Varying a minibinder against a fructose phosphotransferase

The target is protein-N(pi)-phosphohistidine--D-fructose phosphotransferase, a bacterial sugar-uptake protein, or possibly one domain of it.

Target sequence: MTTRAGRDEIQPFSSERNLHIVAVTACATGVAHTYMAAEQLEKLAKQYHFAIKIETQGVLGLKNPITDKDIFESELAIIASDITIDNPSRFDGCRILNVCINSLLLKPAEVIAAMRKSLNLPRGNVIDL

The site spans target helices around positions 31–43 and 102–106, and a loop around 59–63. The binder has 63 residues in three helices.

Starting binder: GEEDREYLQKLFEDFGKRLIEKFKNQGQIDELRIILKELEKDSDDGLDEYYQAFKKELEKALQ

Every structure and change in binding here is computed, and none is measured. Substitutions are always in the binder, and each variant is compared with the reference, the best design so far.

What does L8A/R18K/Y51A do? It alters helices 1 and 3 of the starting binder, which has no reliable pose from which to read contacts.

Prediction: The variant ranks higher and becomes the reference. A8 rests against target L106, K18 sits near the like-charged target K43, and A51 makes no consistent contact. Removing bulk may help the binder settle, but the contributions cannot be separated.

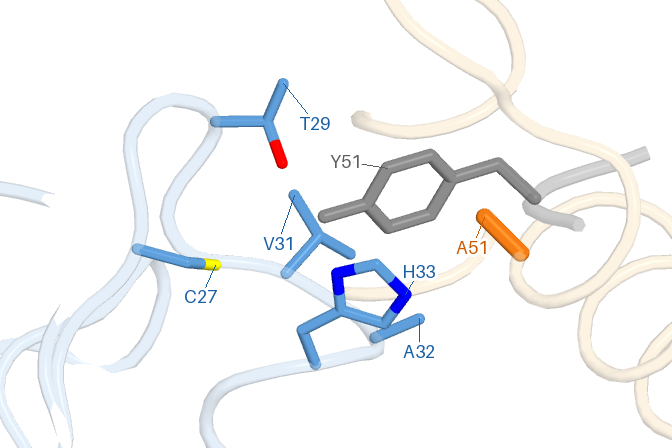
Y51A near target V31, A32 and H33, with the old side chain gray, the new one orange and target residues blue. The close-ups each come from a single predicted structure, whose polar contacts are dashed; the description keeps to bonds found in a majority of the models.

What about A8E/E38F/L39N? Binder A8 touches target L106, while in helix 2, E38 meets target V59 and L39 meets target V31.

Prediction: It ranks lower, with no dependable pose. Putting polar groups against leucine and valine may be costly, though the bulky F38 could also be responsible.

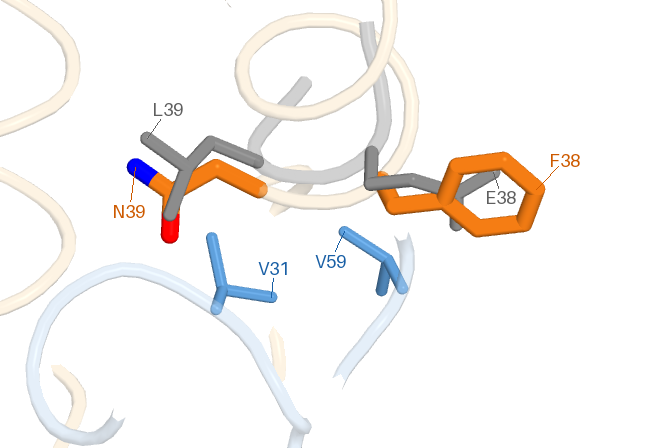
E38F/L39N beside target V31 and V59.

How does K18M fare? The binder's lysine shares a positive charge with nearby target K43.

Prediction: The ranking hardly moves, and the reference stays. M18 lies against target E39, and binder E38 picks up target V31. Removing the apparent repulsion seems to count for little.

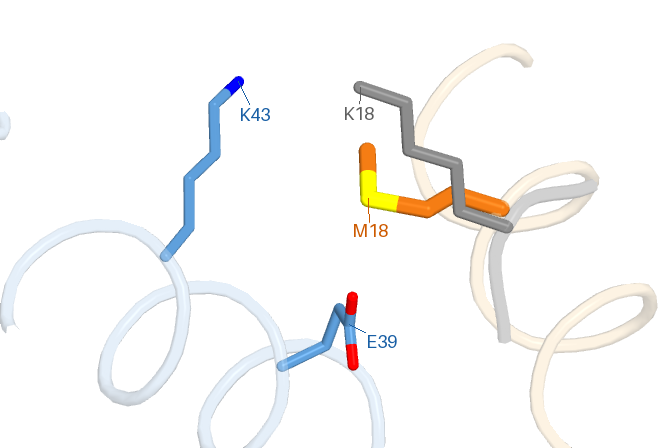
K18M with target E39 and K43.

And K18M/G46E? The same lysine near target K43 is replaced, along with a loop glycine that makes no consistent target contact.

Prediction: The variant is level with the reference and is not kept. Neither new residue holds a contact, so methionine's earlier touch on target E39 looks tenuous.

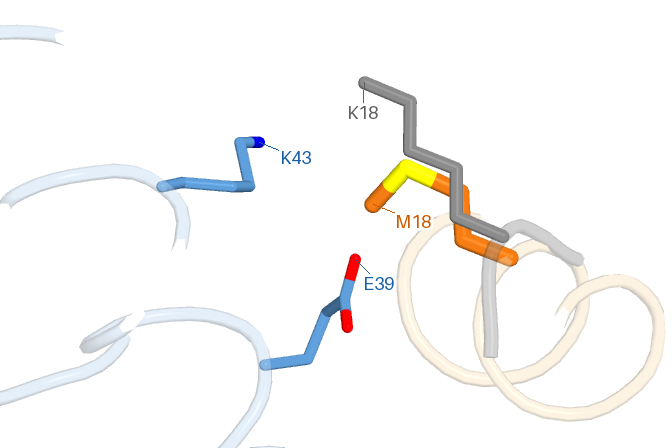
K18M, from K18M/G46E, with target E39 and K43.

What happens with F15L/K18E/G46E? Binder F15, in helix 1, lies against target M36, E39, Q40 and L105. K18 is near target K43, and G46 has no regular partner.

Prediction: Predicted affinity rises, and all three substitutions carry forward. L15 retains only target Q40. E18 forms a salt bridge with target K43 despite the nearby negative E39, and binder E38 gains target V31. As E46 makes no lasting contact, the smaller residue at 15 or the charge reversal at 18 is the likelier cause.

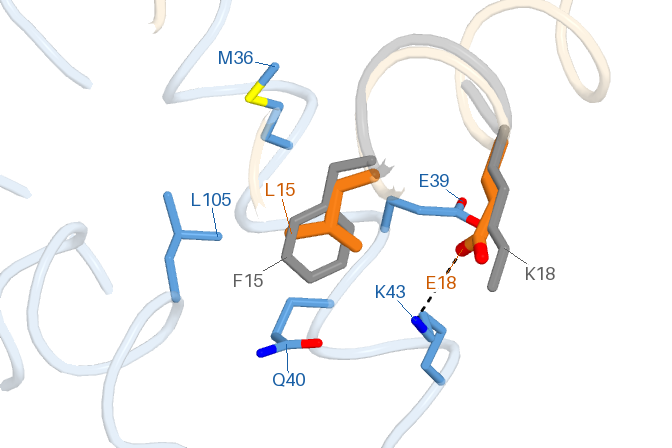
F15L/K18E among target M36, E39, Q40, K43 and L105.

How about L19M/E31F/F54R, one substitution per helix? Binder L19 touches target Y35, E31 touches target L60, and F54 covers target A32 and M36.

Prediction: This is computed to be strongly unfavorable, and no trustworthy pose remains. Arginine's charge on a nonpolar patch is a plausible cause, although the other changes may contribute.

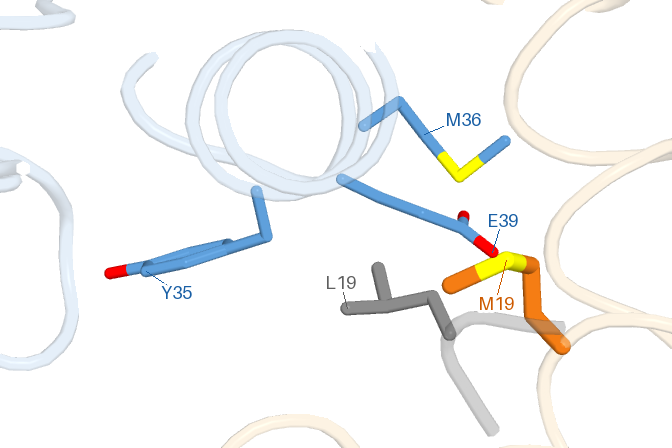
L19M beside target Y35, M36 and E39.

What does D44E do? This loop aspartate has no consistent contact with the target.

Prediction: Essentially nothing changes, and D44 stays. The glutamate keeps the charge and likewise finds no partner.

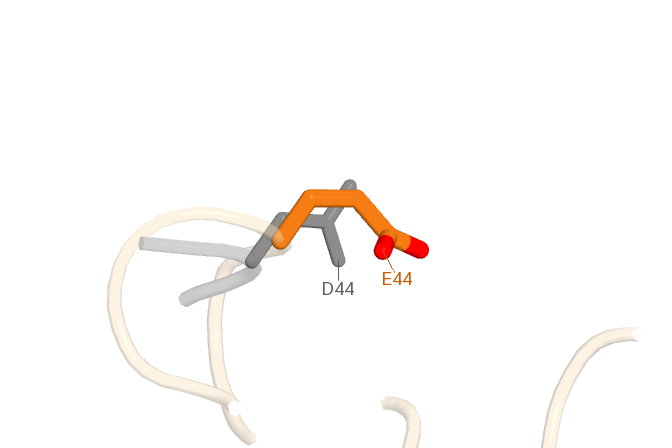
D44E, with no target residue close enough to be drawn.

What about Q28R? This glutamine in helix 2 also lacks a regular target contact.

Prediction: The variant ranks higher and is the new reference. R28 makes no stable contact itself, but binder E31 gains a salt bridge with target K63. The benefit may be indirect, through the positioning of helix 2.

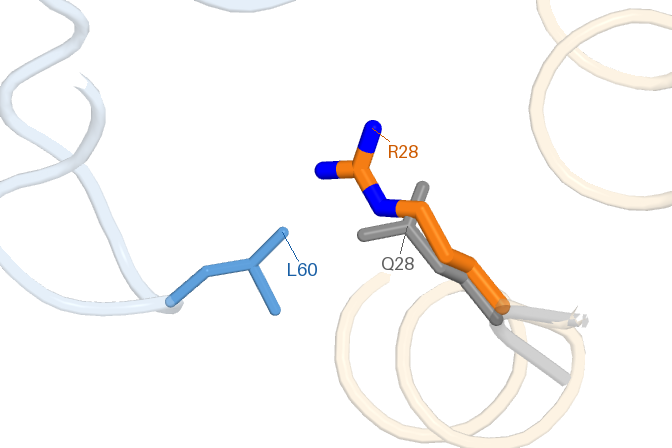
Q28R near target L60.

How does A8H/K22R fare? In helix 1, A8 now only grazes target L106, and K22 forms salt bridges with target E39 and E42.

Prediction: Predicted affinity rises sharply, and both are kept. H8 sits against target L106, while R22 lies along both glutamates and bridges to E39. Binder E18 adds contact with target E39, and Y50 now meets target H33 and hydrogen-bonds to N102. The larger side chains may seat the whole binder better, though neither can take sole credit.

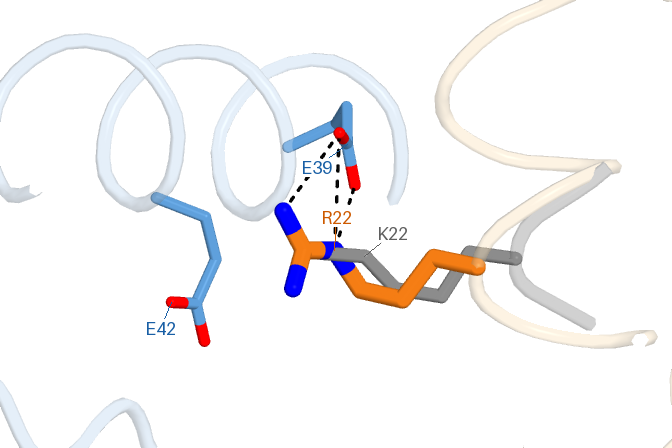
K22R with target E39 and E42.

What happens with E18M/D44E? Binder E18 touches target E39 and K43, forming a salt bridge with the latter, while D44 has no regular partner.

Prediction: The result is neutral, leaving the reference in place. M18 touches the same target residues, and E44 holds no contact. The salt bridge appears dispensable, perhaps because losing it also relieves repulsion from target E39.

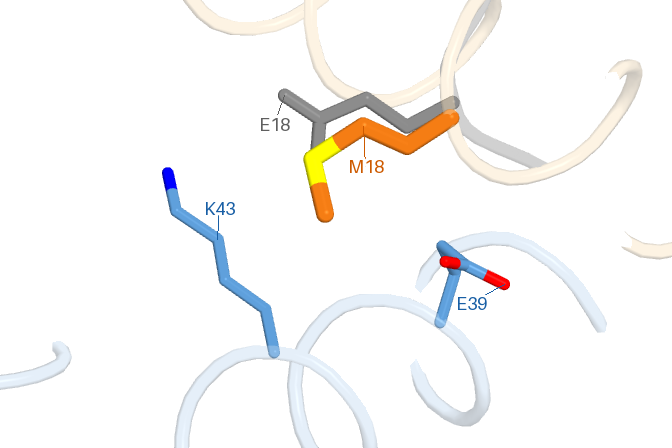
E18M beside target E39 and K43.

And F12W/L19W/Y50R? Binder F12 contacts target M36, L105 and L106, and L19 contacts target Y35, M36 and E39. Y50, in helix 3, rests against target H33 and L105 and hydrogen-bonds to N102.

Prediction: It ranks far lower, without a reliable pose. The tryptophans may crowd the interface, and arginine gives up tyrosine's ring and hydroxyl. Any of these could be responsible.

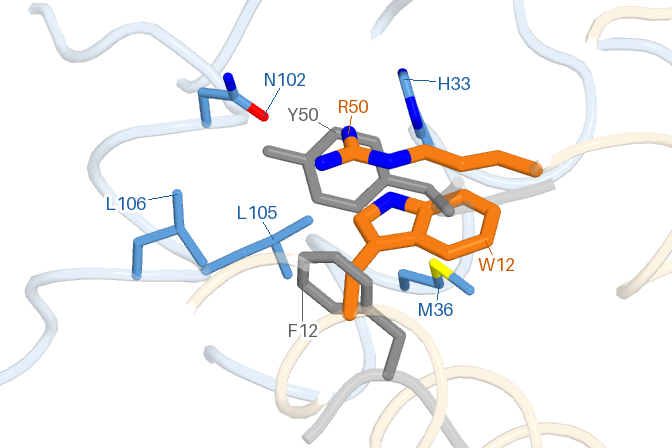
F12W/Y50R among target H33, M36, N102, L105 and L106.

What does L11M/F54L do? Binder L11 just brushes target L106, and F54 covers target A32 and M36.

Prediction: The pair is computed to be favorable and joins the reference. M11 makes fuller contact with target L106, L54 keeps both partners, and binder I34 gains target V59. Methionine's reach may help, and position 54 seems not to need a ring.

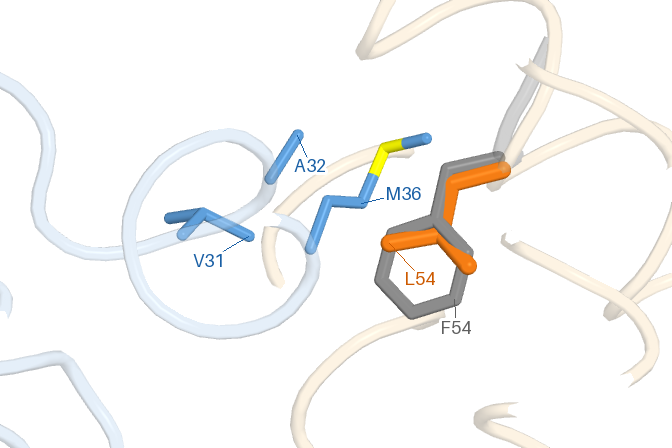
F54L near target V31, A32 and M36.

How about E21K/I35V/D44E? Binder I35, in helix 2, lies against target Y35 and L60. Neither E21 nor D44 regularly touches the target.

Prediction: The ranking is about the same, so none is kept. V35 preserves both contacts, K21 and E44 find no partners, and binder E18 loses its salt bridge with target K43. A slightly smaller nonpolar residue seems adequate at 35.

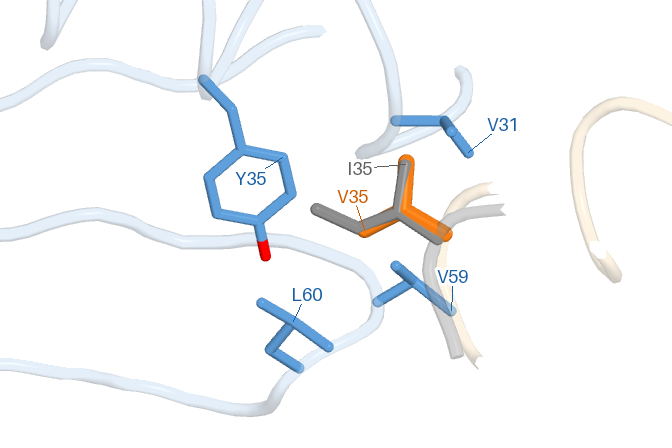
I35V among target V31, Y35, V59 and L60.

What happens with L15V/R22K? Binder L15 now meets target M36, E39 and Q40. R22 lies along target E39 and E42, with a salt bridge to E39.

Prediction: Predicted affinity falls steeply. V15 misses target Q40, and binder L19 loses target M36. K22 bridges to both glutamates but lacks arginine's broader contact. Close fit may matter more than charge pairing here, although the two substitutions are not separated.

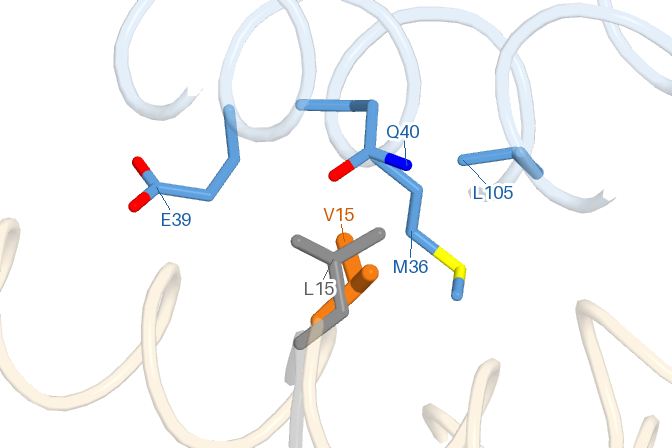
L15V with target M36, E39, Q40 and L105.

How does E18Q fare? It neutralizes the binder glutamate that touches target E39 and pairs with target K43.

Prediction: There is no clear change, and E18 stays. Q18 retains only target E39. As with methionine, lost attraction and relieved repulsion may roughly cancel.

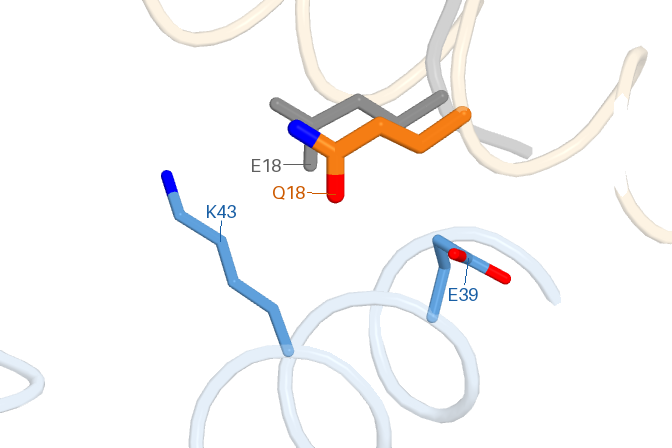
E18Q beside target E39 and K43.

What about L19A/I35R? Binder L19 contacts target Y35, M36 and E39, and binder I35 contacts target Y35 and L60.

Prediction: The variant ranks far lower and adopts a different pose. A19 only skims target L60, while R35 touches L60 and hydrogen-bonds to the backbone of target V59. Both have left target Y35, suggesting that nonpolar cover for this ring helps anchor the binder.

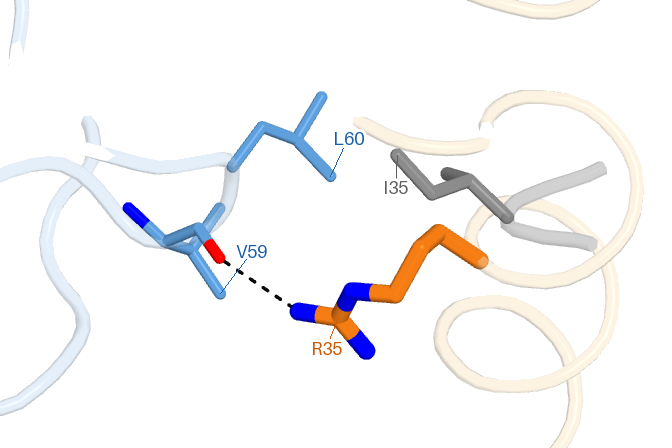
L19A/I35R shown at I35R near target V59 and L60, with the old binder laid onto the new pose.

The best design is the reference established by L11M/F54L. It ranks far higher than the start, has a confidently predicted interface, and carries L8H/L11M/F15L/R18E/K22R/Q28R/G46E/Y51A/F54L.

Final binder: GEEDREYHQKMFEDLGKELIERFKNQGRIDELRIILKELEKDSDDELDEYAQALKKELEKALQ

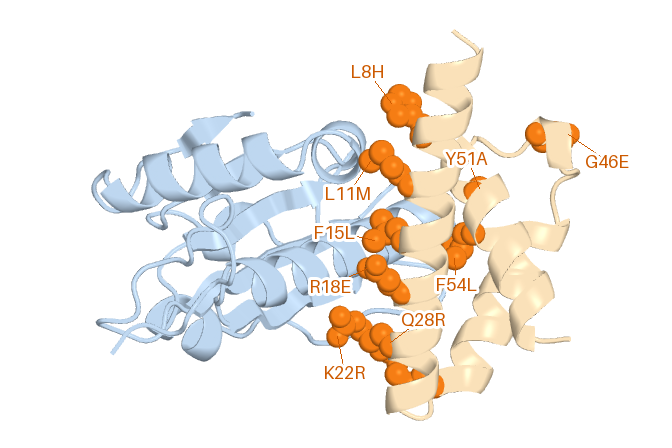
The final complex, with the target pale blue, the binder pale orange and side chains that differ from the start as orange spheres.

The predictions favor a largely nonpolar interface with polar partners around it. In binder helix 1, H8, M11 and F12 gather around target L106, and leucines at 15 and 19 cover target M36 and its neighbors. Arginine at 22 suits target E39 and E42. Position 18 accepts glutamate, glutamine or methionine. Binder F23, I34 and I35 cover the target loop at V59 and L60, with isoleucine or valine at 35 also meeting target Y35. Binder E38 and L39 reach target V31, and binder E31 pairs with target K63, apparently helped by R28. Binder D48 hydrogen-bonds to target H33, Y50 offers a ring to H33 and L105 and a hydrogen bond to N102, and a nonpolar residue at 54 covers target A32 and M36.

The predictions disfavor variants that put arginine at binder positions 35, 50 or 54, asparagine at 39, tryptophan at 12 and 19, or small residues at 15 and 19. Each came with other substitutions, so these warnings are inferences. Changes at 21, 44 and 46, which hold no target contact, show no benefit of their own.